# Designing a minibinder for the immunity protein Imm1

The target, Imm1 from Pseudonocardiaceae: MTSTLARHESYDIAAMTDADALIAMMTTVNGERRTPEAGVLWWLFNSADPTHELIVGVRGDRGCLLWGTAEASFRPADGLNTDHVPYFTWQGHDFEQDPGVETPVERVYQAVREYVTTGQRPTCVQWVPAPL

The starting binder, 90 residues long: GEKWVKKYVLRLFYKDDDGKWKAADEDDETYSLEINDDDIIEIYDEDGNLLTDDPPIPVDKDGKIEKEIKIEDITFFVSLFPAGRQKVEV

The site includes the target's strand residues Trp43, Phe45 and Glu53, the loops around Pro50 and Ala70, and the stretch from Asp94 to Gln97. Every structure and outcome here comes from computation, with nothing measured. Mutations are always in the binder, and each mutant is made from the best design so far and compared with it.

## Mutant 1

How do W4T, F77M and Q86Y affect predicted binding? It weakens, and they are dropped. The binder's strand residues Trp4 and Phe77 originally lie against target His84/Glu96 and Pro50, respectively, while Gln86 has no steady partner. Losing two rings may cost contact surface, but the mutant cannot be reliably placed.

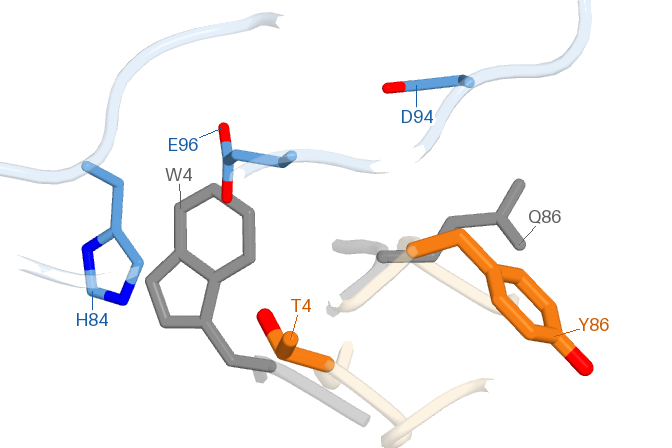
W4T and Q86Y near target His84, Asp94 and Glu96, with old side chains gray, new ones orange and target residues blue. Here and below, any dashes link polar atoms that lie close in one sampled model; only those that persist from model to model count as bonds in the text.

## Mutant 2

Does the W4Y, E66V mutant outperform the best design so far? Yes, it is predicted to, and both mutations stay. Tyr4 only grazes target Glu96, and Val66, in strand 6, keeps target Ala70 but leaves Thr51. Binder Arg85 trades target Asp98 and Leu132 for His84 and closer contact with Glu96. The smaller ring may make room for this, and valine may suit the small nonpolar patch.

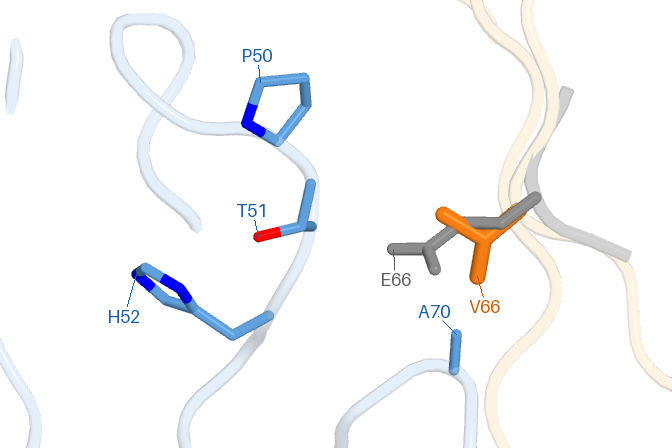
E66V beside target Pro50, Thr51, His52 and Ala70.

## Mutant 3

Do K6L and F81E undermine the best design so far? Yes, predicted binding falls sharply, so neither stays. No dependable pose emerges. Binder Lys6 only brushes target Leu132, but loop residue Phe81 covers target Thr51, His52, Glu53, Gly68 and Thr69. Glutamate would remove that cover and could repel target Glu53.

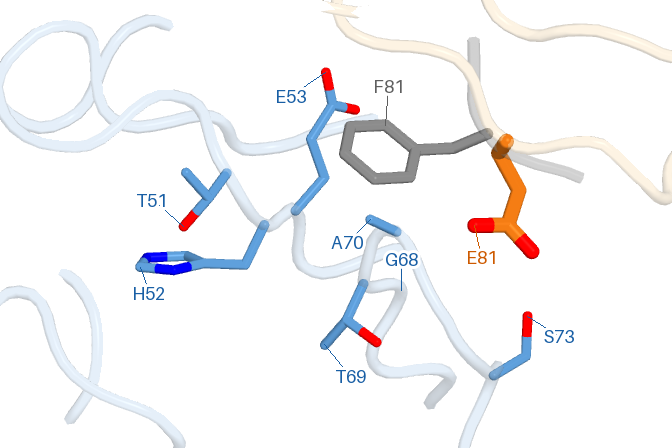
F81E laid onto the earlier pose, near target Thr51, His52, Glu53, Gly68 and Thr69.

## Mutant 4

Is the D62N, A83S mutant worse at binding? No, it is predicted to be better, and both mutations carry forward. Loop position 62 has no steady partner either way. In strand 8, Ser83 keeps alanine's contacts with target Trp43, Phe95 and Gln97 and adds a hydrogen bond to Trp43, a plausible source of the gain.

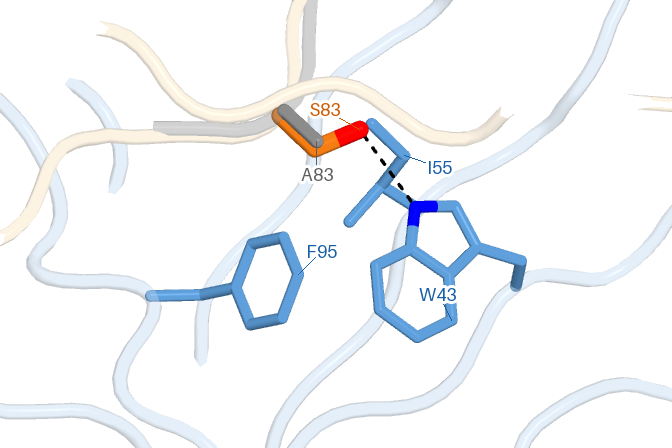
A83S among target Trp43, Ile55 and Phe95.

## Mutant 5

With V9T, A23I and F81H, does predicted binding drop? Yes, and the mutant is set aside. Thr9 adds a hydrogen bond to target Trp43, and Ile23 still meets target Phe45. However, His81 loses target His52, and binder Arg11 sits less snugly against target Glu53. The smaller, more polar ring may fit this patch less well.

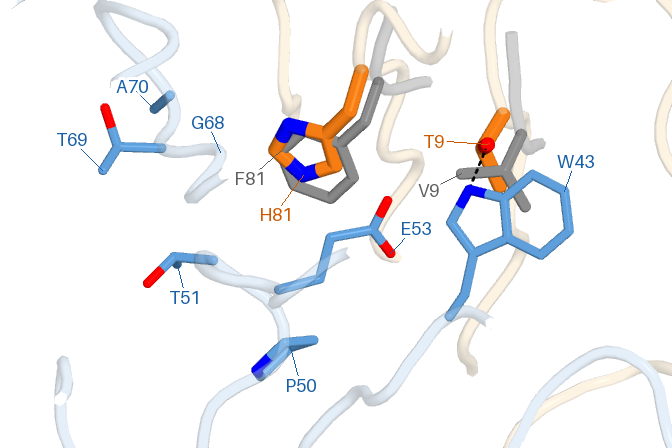
F81H and V9T with target Trp43, Glu53, Gly68 and Thr69.

## Mutant 6

Would you expect S79T and S83A to loosen the binder's hold? Yes, the modelled hold loosens, and neither stays. Strand position 79 is marginal before and after. Ala83 cannot hydrogen-bond to target Trp43, and binder Arg85 leaves target His84. New contacts from binder Tyr4 and Lys6 apparently do not compensate.

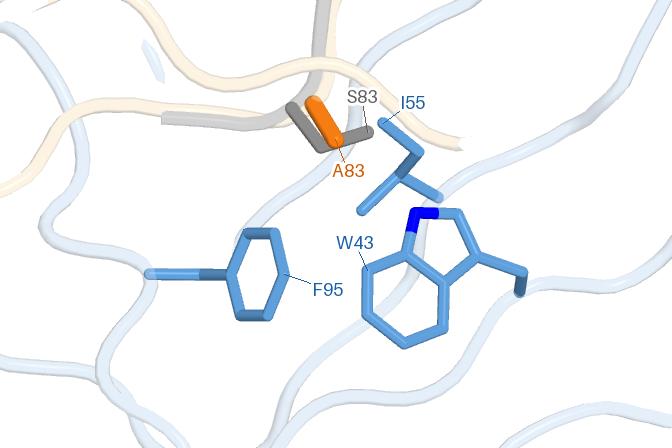
S83A beside target Trp43, Ile55 and Phe95.

## Mutant 7

How does predicted binding respond to V9Q, D60S and K64N? It strengthens, and all three loop mutations carry forward. Gln9 still rests on target Trp43 and now hydrogen-bonds to target Glu9. Asn64 gives up target Ala70 and Leu132, keeps a bond to the Thr69 backbone and adds one to Ser73. Position 60 has no steady contact. Both amides seem suited to these polar partners, though neither is tested alone.

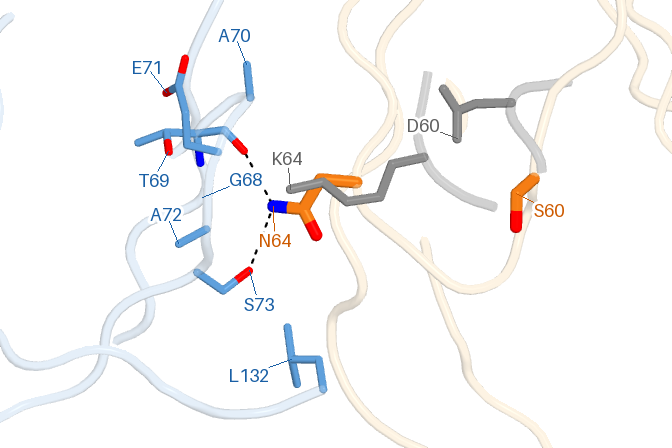
K64N and D60S, with target Thr69, Ala70, Ser73 and Leu132.

## Mutant 8

Does the K6L, R11A, G84E mutant outperform the best design so far? No, it is predicted to fare far worse and is dropped. Its placement is uncertain. In strand 2, alanine cannot reproduce Arg11's salt bridge to target Glu53, hydrogen bond to Ser10 or contact with Phe45. Leu6 also forfeits a bond to target Leu132, and Glu84 might clash near target Glu96.

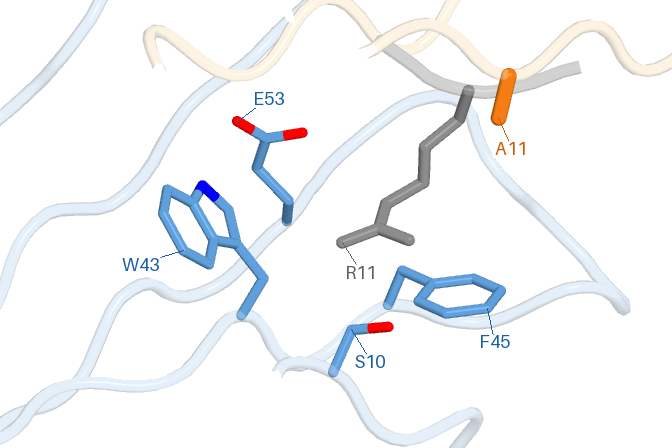
R11A facing target Ser10, Trp43, Phe45 and Glu53.

## Mutant 9

Do K7R and R11M undermine predicted binding? Yes, severely, and neither stays. Arg7 preserves lysine's contacts with target Asp94 and Phe95. Met11 still reaches target Phe45 but loses Ser10 and Glu53, suggesting that a long side chain is not enough without arginine's charged tip.

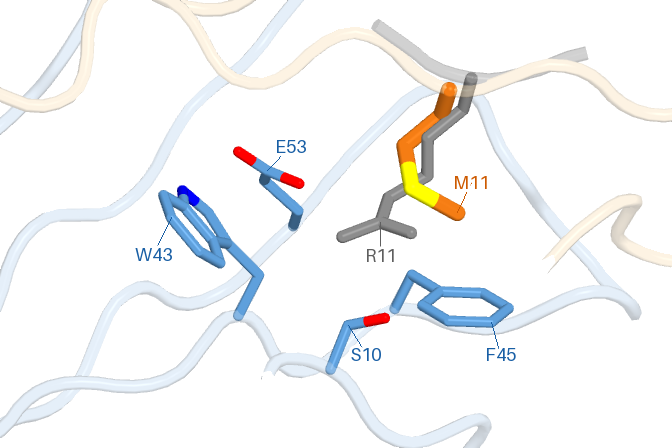
R11M facing target Ser10, Trp43, Phe45 and Glu53.

## Mutant 10

Is the E26Y, T52A mutant a worse binder? No, it is predicted to be about equivalent, and the best design so far stands. Neither loop position starts with a steady partner. Tyr26 now reaches target Tyr11, Asp12 and Phe45, while Ala52 gains none. The contacts do not explain why the added surface brings no benefit.

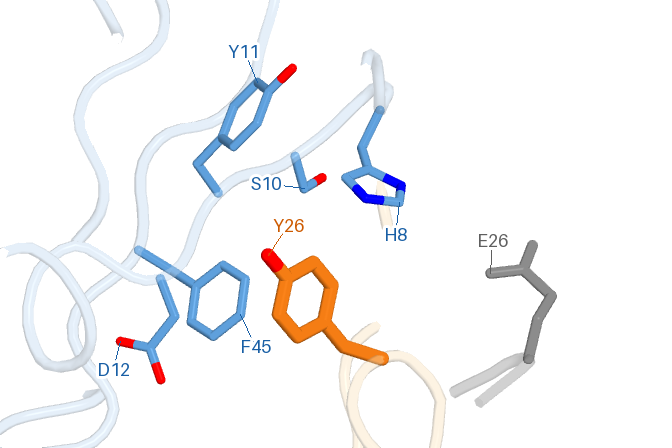
E26Y near target Tyr11, Asp12 and Phe45, with the old binder laid onto the new pose.

## Mutant 11

Does predicted binding drop with P82L and S83A? Yes, so both are dropped. Loop residue Leu82 meets target Leu132 more fully than proline, but Ala83 loses the hydrogen bond to target Trp43. As in mutant 6, binder Arg85 leaves target His84, hinting that the serine helps position this strand.

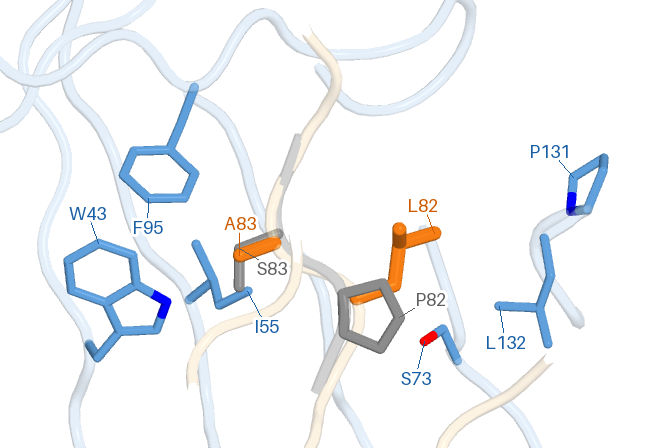
S83A and P82L near target Trp43, Phe95 and Leu132.

## Mutant 12

Would D28N, S83A and R85S loosen the modelled hold? Yes, greatly, and none stays. Loop position 28 has no steady contact, and Ala83 again lacks the bond to target Trp43. In strand 8, Ser85 keeps its backbone pairing with target Glu96 and bonds to Asp98, but loses arginine's salt bridge to Glu96 and its contacts with His84.

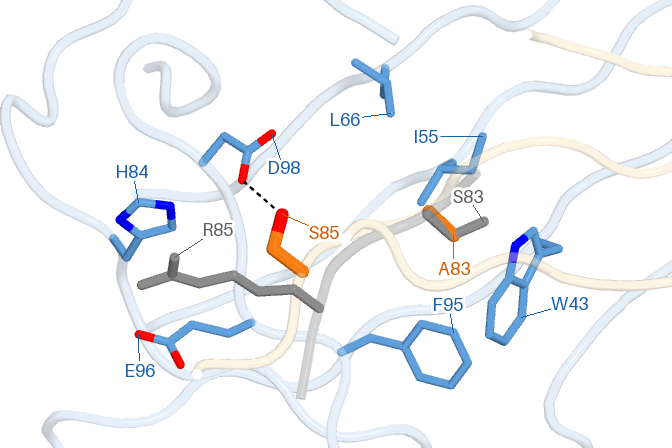
S83A and R85S near target Trp43, His84, Glu96 and Asp98.

## Mutant 13

What do Y14K and R85S do to predicted binding? It falls steeply, and both are discarded. Binder Ser83 is intact here, yet Ser85 again forfeits target His84 and the Glu96 salt bridge. This points to the missing arginine, although Lys14, with no steady target contact, could disturb the binder's strand 2.

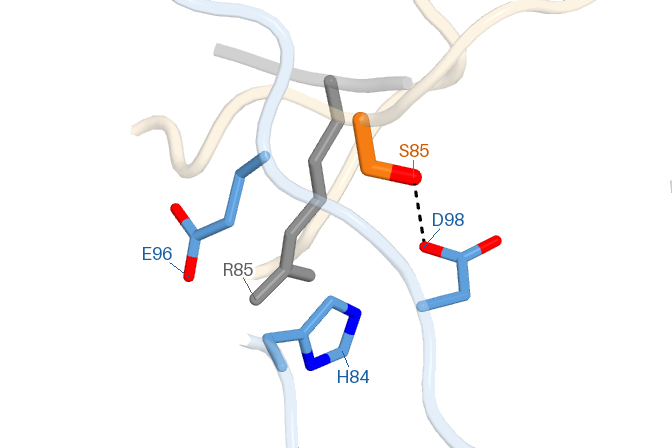
R85S beside target His84, Glu96 and Asp98.

## Mutant 14

Does the Y4D, R11V mutant outperform the best design so far? No, it is predicted to fall far short and is dropped. No trustworthy pose is found. Val11 is too short and nonpolar to replace arginine's bonds to target Ser10 and Glu53, while Asp4 could repel target Glu96.

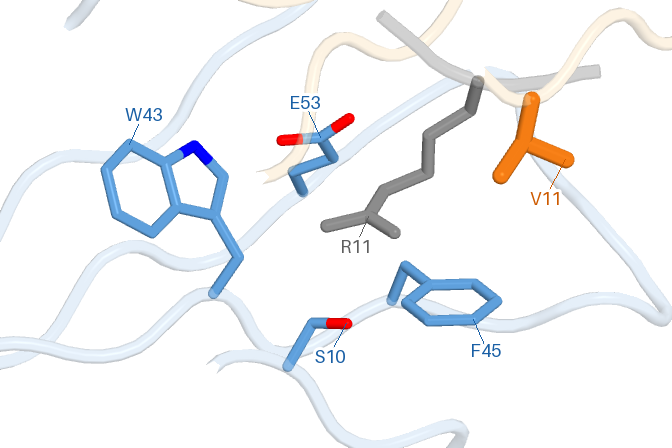
R11V facing target Ser10, Trp43, Phe45 and Glu53.

## Mutant 15

Do S79N, F81N and Q86H undermine predicted binding? Yes, heavily, and none stays. Asn79 remains marginal, and His86 slips away from target Asp94. Asn81 hydrogen-bonds to target Glu53 but loses the ring's broad contact. The binder shifts, and its Gln9 and Asn64 lose their hydrogen bonds, suggesting that Phe81 helps seat it.

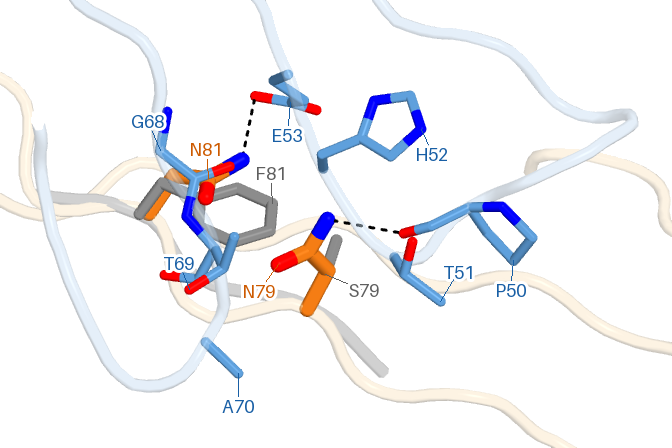
F81N and S79N near target His52, Glu53, Gly68 and Thr69.

## Mutant 16

Is the A23H, V66D, Q86N mutant a worse binder? Yes, far worse by prediction, and it is set aside. His23 still meets target Phe45, and Asp66 still meets target Thr51 and Ala70, perhaps at the cost of shielding its charge from water. Asn86 retreats from target Asp94, and binder Arg85 loses target His84. No single cause stands out.

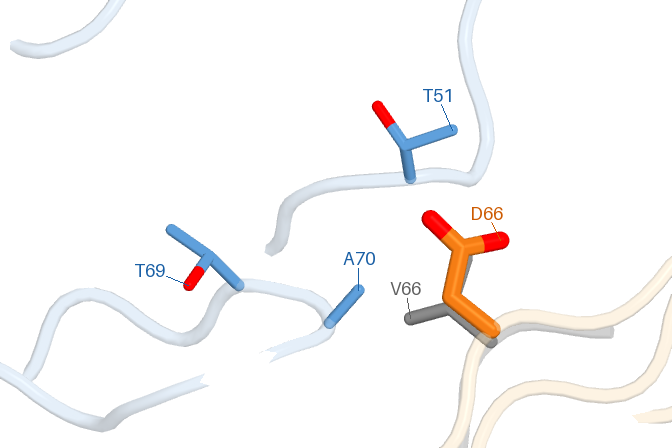
V66D beside target Thr51, Thr69 and Ala70.

## What this target wants

The overall best is mutant 7, predicted to bind far better than the start. It carries W4Y, V9Q, D60S, D62N, K64N, E66V and A83S.

Its sequence: GEKYVKKYQLRLFYKDDDGKWKAADEDDETYSLEINDDDIIEIYDEDGNLLTDDPPIPVSKNGNIVKEIKIEDITFFVSLFPSGRQKVEV

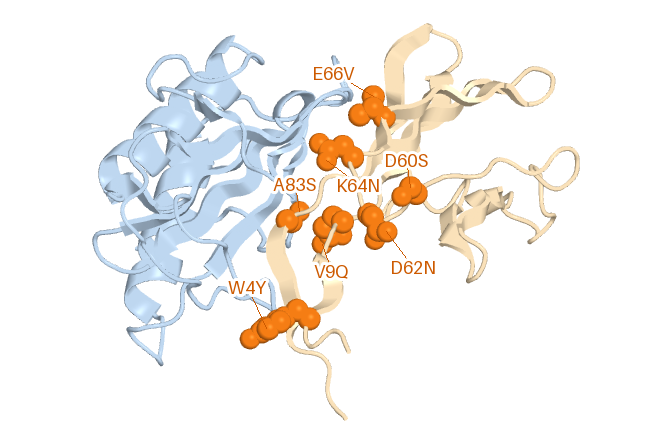
The final complex, target pale blue and binder pale orange, with side chains that differ from the start as orange spheres.

The predictions favor arginine at binder positions 11 and 85, paired with target Glu53 and Glu96, and phenylalanine at 81, spread over target His52, Glu53, Gly68 and Thr69. They also favor serine at 83, small enough to fit beside target Trp43 while hydrogen-bonding to it. The amides Gln9 and Asn64 and the nonpolar Val66 appear to support these anchors, while binder Phe13, Trp21 and Phe77 cover target Pro50. Since mutations always come in groups, each preference is an inference.

The predictions argue against uncharged replacements for either arginine, polar or acidic residues at 81, and alanine at 83. Added contacts elsewhere do not appear to make up for those losses.